The target was the N-terminal amino-acid N(alpha)-acetyltransferase NatA.

Target sequence: MNIRCARPEDLMNMQHCNLLCLPENYQMKYYFYHGLSWPQLSYVAEDEDGKIVGYVLAKMEEDPEDQVPHGHITSLAVKRSHRRLGLAQKLMDQASRAMVECFDAQYVSLHVRKSNRAALHLYTNTLKFSISEIEPKYYADGEDAYAMRRVLKDFKDKSTKDTPSVKAIKDTPGKKDKSKKDGDTSKEKTDTTNKETRES

Starting nanobody, numbered sequentially along the chain: EVQLQESGGGLVQAGGSLRLSCAASGSLRKFAVLGWYRQAPGKQREVVAVILSSGITEYVDSVKGRFTISRDNAKNTVYLQMNSLKPEDTAVYYCNVDYKRRPYVEEWGKGTLVTVSS

Predicted starting complex, target first:
Amino acid sequence: MNIRCARPEDLMNMQHCNLLCLPENYQMKYYFYHGLSWPQLSYVAEDEDGKIVGYVLAKMEEDPEDQVPHGHITSLAVKRSHRRLGLAQKLMDQASRAMVECFDAQYVSLHVRKSNRAALHLYTNTLKFSISEIEPKYYADGEDAYAMRRVLKDFKDKSTKDTPSVKAIKDTPGKKDKSKKDGDTSKEKTDTTNKETRES
Amino acid sequence: EVQLQESGGGLVQAGGSLRLSCAASGSLRKFAVLGWYRQAPGKQREVVAVILSSGITEYVDSVKGRFTISRDNAKNTVYLQMNSLKPEDTAVYYCNVDYKRRPYVEEWGKGTLVTVSS
């Protein structure tokens, strides 16, 4: 089992892995938005044959409302056949380390369906996220989300002593601007992150 | 919710140039991906060009070197400069945007017709 940084050629296979895990999926252009804008932040898990069995799709918030640099986990998926092997934690730790090393992220955030008890348990107990807010009717079917975050200070202590293994590029996505809280109540989008992480 | 209005379409002879504009009713900074699509008669809608919020651009192979996507954040406008036009570029051209924080939400313009005569 190998975990490595995602490359542009992996993005179609990451989308395919997501389809096997959940009925809803992002358009390929949204995968390219992540993979091209923050090439350092997305990771894949491979089996011995080089087939993608899990991934994390991550970005930096471009317009943080609190003016604090932080990352966001857009999607985390592990194929059912490879769950309960700690892959979700390994993928998340790699993405989180890269957020600190490349972008000085202070925390990472995500959303999870209020009803997704398995994902909530994973994020809280294994991945050390805390609930920061309840967002009413966040999902297209009207379900509430927990907005969750994890402070990343643990990765800062390790990264200050060594040359980073993940390289930042000078032409990373633009400067951060002031932003408002996103109160989107759209009915169209589903929660791929929640369903994909419940087994790890 | 953003409204998108395309303009600049029309009739042009092969080898000619046109510049399409897409005016947004709000800030372009909220979008992750801005793009141009086209639909020729009897064909499916296809991507032509996209520009990411970072400034990275991508093009379909058939227009590389001839078309340029750009944006002006101060005017909330996305452009498509089309040079060396061919009859096969004849289509209705649509502006499309995807939001940074609502990844399953996109907005479309109403389209502008481009006709390239031989």

All structures and outcomes described here were computed rather than measured, so they remain unverified predictions.

The first candidate, V33Q, changed a valine in the nanobody's CDR1 loop that rested against target K29. The predicted verdict on V33Q was greatly reduced binding relative to the starting design, which remained the baseline. The variant could not be placed reliably on the target, leaving no new contacts to inspect. Lysine has a long hydrocarbon stem beneath its charged tip, and a polar glutamine may have been a poorer partner for that stem than valine.

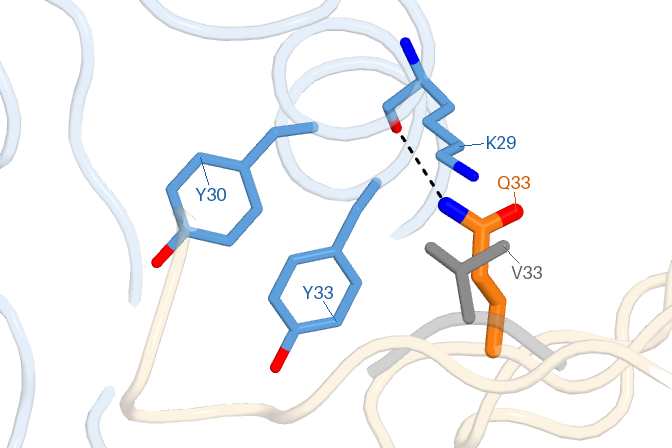
Binder mutation V33Q beside target K29, Y30 and Y33, with the old side chain in gray, the new one in orange and target residues in blue. Throughout, dashed lines are the polar contacts of just the one model drawn; some don't hold up in repeat predictions, and the text doesn't count them.

The next candidate, L52D, replaced a CDR2 leucine that lay against Y33 and L36 on a target helix. In predicted binding, the L52D variant fell far short of the baseline, and it was dropped. No dependable bound arrangement emerged. Aspartate is shorter than leucine and costly to remove from water, so it probably suited this aromatic and aliphatic patch poorly.

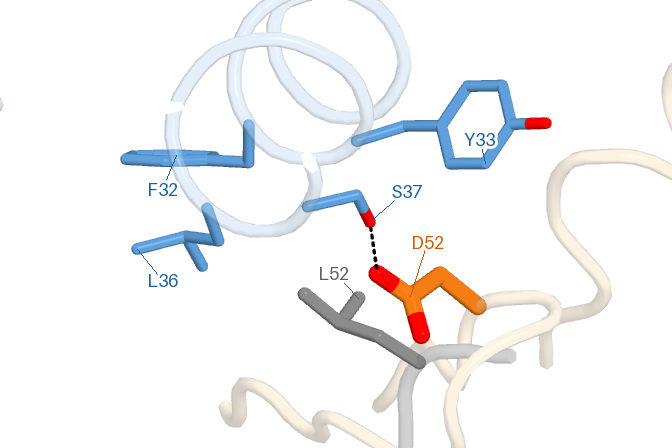
Binder mutation L52D beside target F32, Y33, L36 and S37.

A32G+P103T altered two binder loops at once. A32 in CDR1 had touched target Y33, while P103 in CDR3 had sat against target Y26 and Y30. For this variant, binding was expected to deteriorate sharply, and neither mutation was kept. Its position on the target was uncertain. Glycine removes a methyl group and threonine gives up proline's rigid ring, so either could have cost nonpolar contact or loosened a loop, but their effects could not be separated.

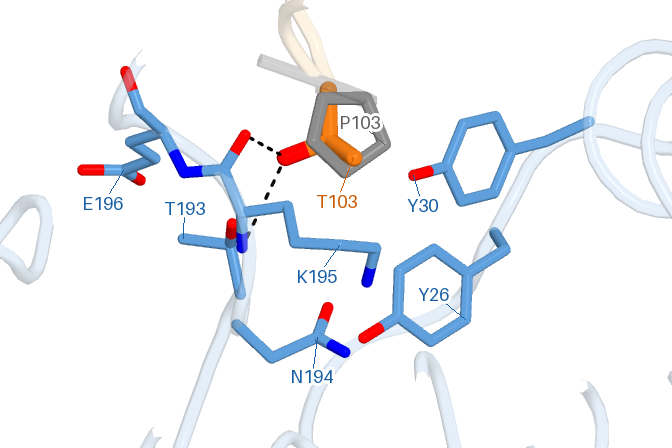
Binder mutation P103T with target Y26, Y30 and T193 through E196.

R29S+Y104F changed two binder residues at the fringe of the interface, where R29 had only grazed target D63 and Y104 had just reached target Y138. The pair was predicted to be roughly affinity-neutral, so the baseline stood. The nanobody shifted, with S29 making no lasting contact and F104 settling against target Y26 and E188. The old contacts may have been worth little, or a gain may have offset a loss.

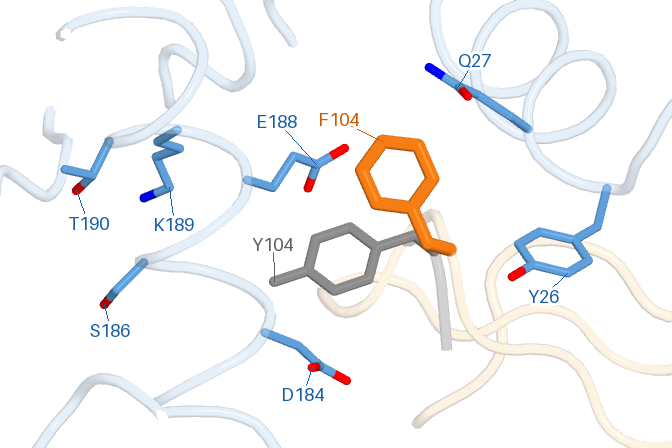
Binder mutation Y104F with nearby target residues, including Y26, Q27 and E188.

S53E replaced a CDR2 serine that formed a hydrogen bond with target E62. Predicted affinity for the S53E variant went down steeply, and the serine stayed. There was no trustworthy complex to examine, but the chemistry suggested a cause. The mutation exchanged a small hydrogen-bond donor for a longer, negatively charged side chain, which the target's glutamate would be likely to repel.

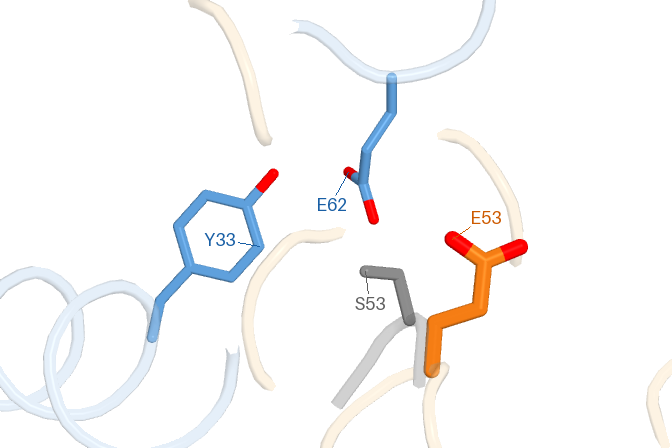
Binder mutation S53E beside target Y33 and E62.

P103R returned to the CDR3 proline that lay against target Y26 and Y30. Its computed effect on binding, judged against the baseline, was about neutral, and it was not adopted. In a shifted complex, the arginine kept contact with both tyrosines, reached target T74, and formed hydrogen bonds to Y26 and the T74 backbone. Proline therefore appeared dispensable. The added bonds may only have repaid the cost of immobilizing a long side chain and stripping away its water.

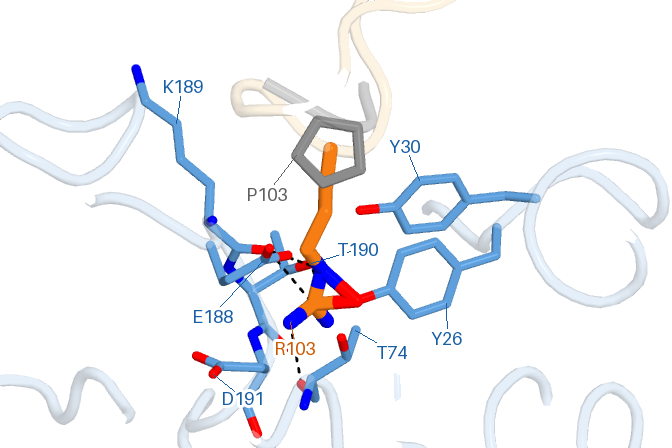
Binder mutation P103R with target Y26, Y30, T74 and E188 through D191.

R29K+R101F replaced two binder arginines. R29 had marginal contact with target D63, whereas R101 in CDR3 formed a salt bridge with target E61, leaned on D63 and hydrogen-bonded to its backbone. The predicted verdict was reduced binding, and the baseline was retained. The variant had no well-defined placement. Since lysine preserves the charge at position 29, losing R101's polar contacts with an acidic patch was the more plausible cause, although neither mutation was tested alone.

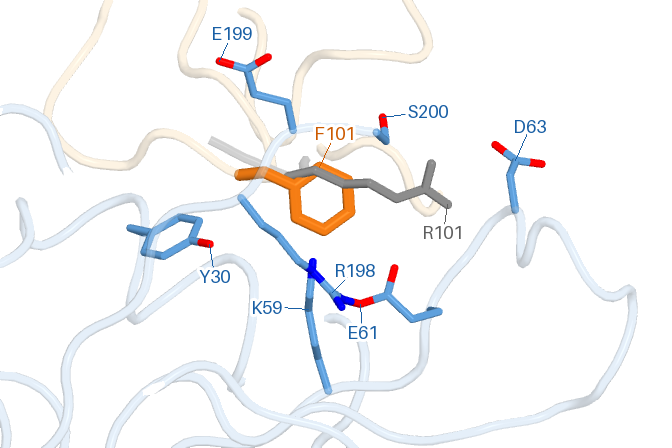
Binder mutation R101F with nearby target residues, including Y30, K59, E61 and D63.

Y104D put an aspartate in place of the CDR3 tyrosine that brushed target Y138. The variant's modelled binding roughly paralleled that of the baseline, which stayed in place. The nanobody moved, and D104 found no consistent partner on the target. Tolerating a change from a large ring to a small acid suggested that this side chain contributed little and could remain in water.

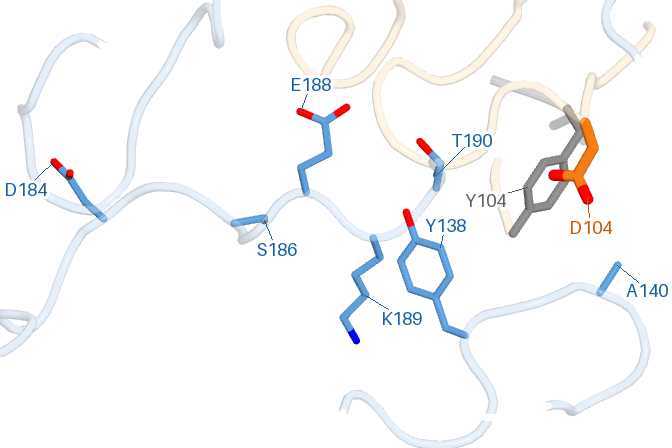
Binder mutation Y104D with nearby target residues, including Y138, A140, E188 and K189.

A32V enlarged the CDR1 alanine that touched target Y33. For the A32V variant, binding was predicted to deteriorate severely, so alanine was kept. No reliable bound structure was obtained. Valine branches close to the backbone and may have crowded a space that fitted only a methyl group. The earlier loss with glycine was compatible with a need for just that size, though P103T had accompanied it.

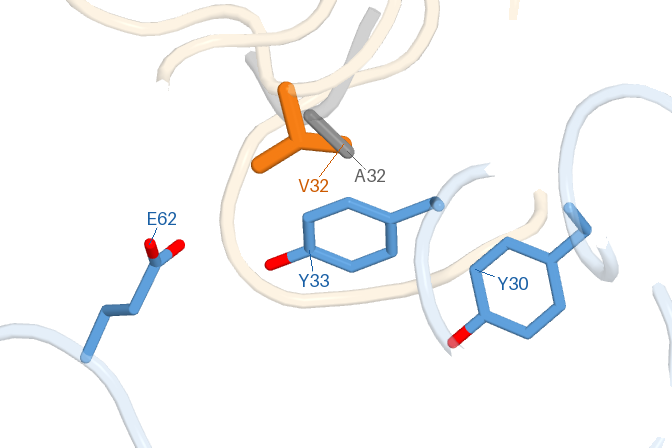
Binder mutation A32V beside target Y30, Y33 and E62.

L52F placed an aromatic ring at the CDR2 position where leucine met target Y33 and L36. The mutation was predicted to be affinity-enhancing, and this candidate became the baseline. F52 retained both contacts and added target F32, while the nanobody repositioned and brought its S54 against target S37. The broader nonpolar side chain probably covered this face of the helix more fully, a reading that also fitted the large loss with aspartate.

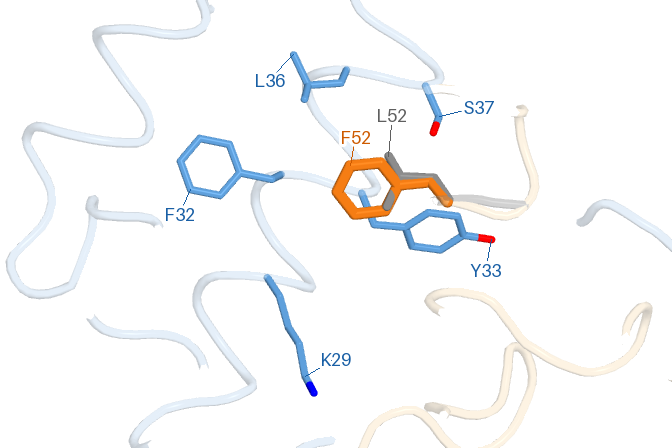
Binder mutation L52F with target K29, F32, Y33, L36 and S37, the old binder overlaid on the new pose.

Y104G removed the side chain of binder Y104, which in the new baseline rested on target Y26. Predicted affinity stayed about the same, and the mutation was not carried forward. The binder shifted, and glycine made no persistent contact. Together with the aspartate result, this suggested that the tyrosine added little even when it visibly touched the target.

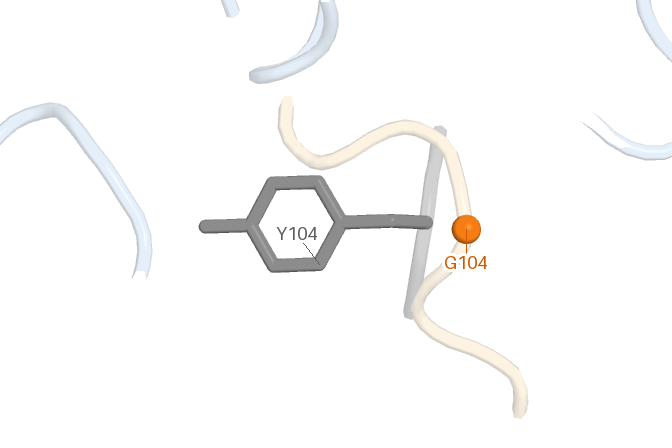
Binder mutation Y104G, the old binder overlaid on the new pose, with no target residue near enough to draw.

I56L+Y104S changed a CDR2 isoleucine lying against target L36, along with the CDR3 tyrosine beside target Y26. The computed effect on binding, judged against the baseline, was a reduction, and both mutations were discarded. L56 still met L36 and S104 only skimmed target N25, but the nanobody moved and its S54 no longer nestled against target S37. Because position 104 had tolerated other replacements, the altered branching at position 56 was a reasonable suspect, though the pair did not establish that.

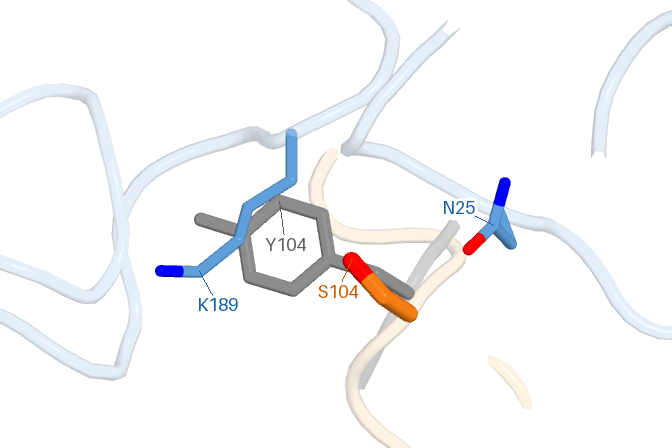
Binder mutation Y104S with target N25 and K189, the old binder overlaid on the new pose.

K100L replaced a CDR3 lysine that lay along target E62, formed salt bridges with E62 and D63, and made a backbone hydrogen bond to target Y30. The predicted verdict on K100L was much weaker binding, so the baseline held. The variant could not be positioned with any certainty. Leucine retains the backbone groups but cannot pair with a carboxylate, which pointed to the loss of positive charge beside the target's acidic loop as the likely cause.

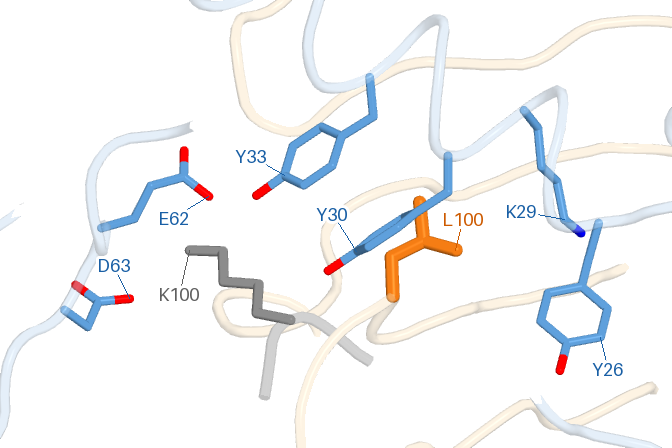
Binder mutation K100L overlaid on the earlier design's pose, with target residues including Y30, E62 and D63.

S54T added a methyl group to a CDR2 serine that touched target S37 and hydrogen-bonded to it. In predicted binding, the S54T variant outperformed the baseline, and the mutation was carried forward with L52F. The nanobody adjusted its position, and T54 kept both interactions with S37 while also reaching target W38. Threonine probably helped by preserving the hydroxyl and offering extra nonpolar surface to the tryptophan.

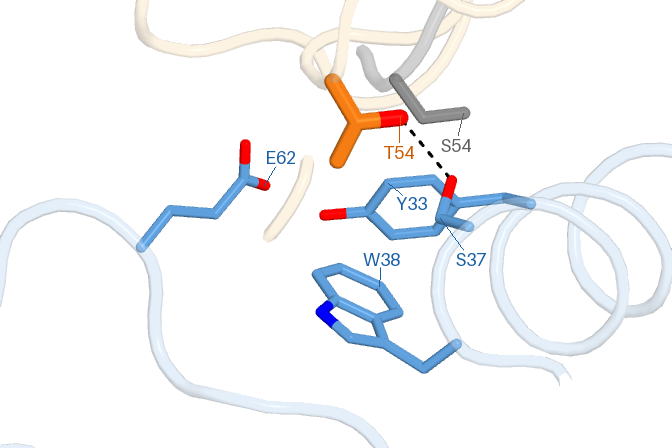
Binder mutation S54T beside target Y33, S37, W38 and E62.

V33I+E58L changed the CDR1 valine against target K29 and a CDR2 glutamate against target L36. For this variant, binding was expected to improve, and it became the baseline. I33 contacted target Y30 and Y33 as well as K29, and L58 stayed against L36. Elsewhere, binder K100 gained a salt bridge to target D63 relative to the preceding baseline, while binder A32 lost a contact with target Y30. Isoleucine may have supplied nonpolar bulk that glutamine could not, and leucine may have been a better neighbor for L36 than a charged residue. Neither mutation could be credited alone.

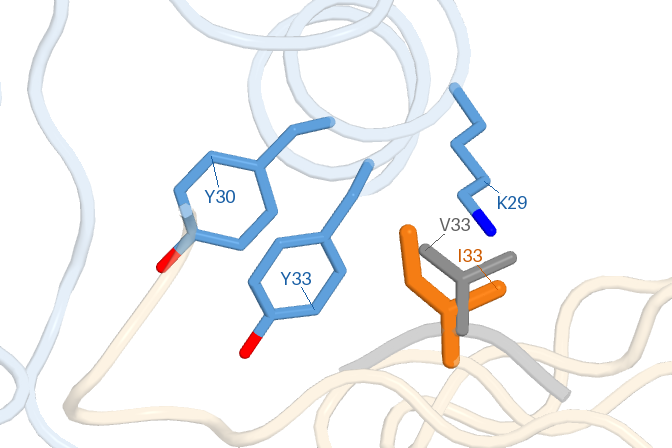
Binder mutation V33I beside target K29, Y30 and Y33.

The best design overall carried V33I+L52F+S54T+E58L. It was predicted to bind far better than the starting nanobody, and its interface was modelled with confidence.

Final sequence: EVQLQESGGGLVQAGGSLRLSCAASGSLRKFAILGWYRQAPGKQREVVAVIFSTGITLYVDSVKGRFTISRDNAKNTVYLQMNSLKPEDTAVYYCNVDYKRRPYVEEWGKGTLVTVSS

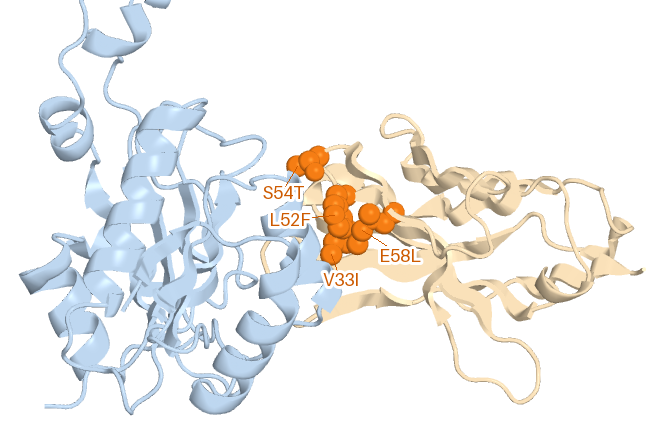
The whole final complex, with the target in pale blue, the binder in pale orange and the side chains that differ from the start as orange spheres.

Taken together, the predictions favored nonpolar coverage of the target's helical surface from K29 to S37. On the binder, that meant an aromatic ring at position 52 and a threonine at 54, able to bond with target S37 while touching W38. Aliphatic residues at binder positions 33 and 58 were favored as a pair, with isoleucine retained at 56 and a small alanine at 32.

Around that patch, the favored design matched the target's charges. Binder K100 supplied a positive charge and S53 a small hydrogen-bond donor beside target E62 and D63, where binder R29 also ended up in a salt bridge. Binder D98 and E106 paired with target K29, supported by hydrogen bonds from binder Y37 and N96, although none of these four was varied. Binder position 104 was permissive and 103 accepted arginine, but neither yielded a gain. The predictions argued most strongly against a polar or charged replacement at binder positions 33 and 52, extra bulk at 32, an acid at 53, and loss of the positive charge at 100.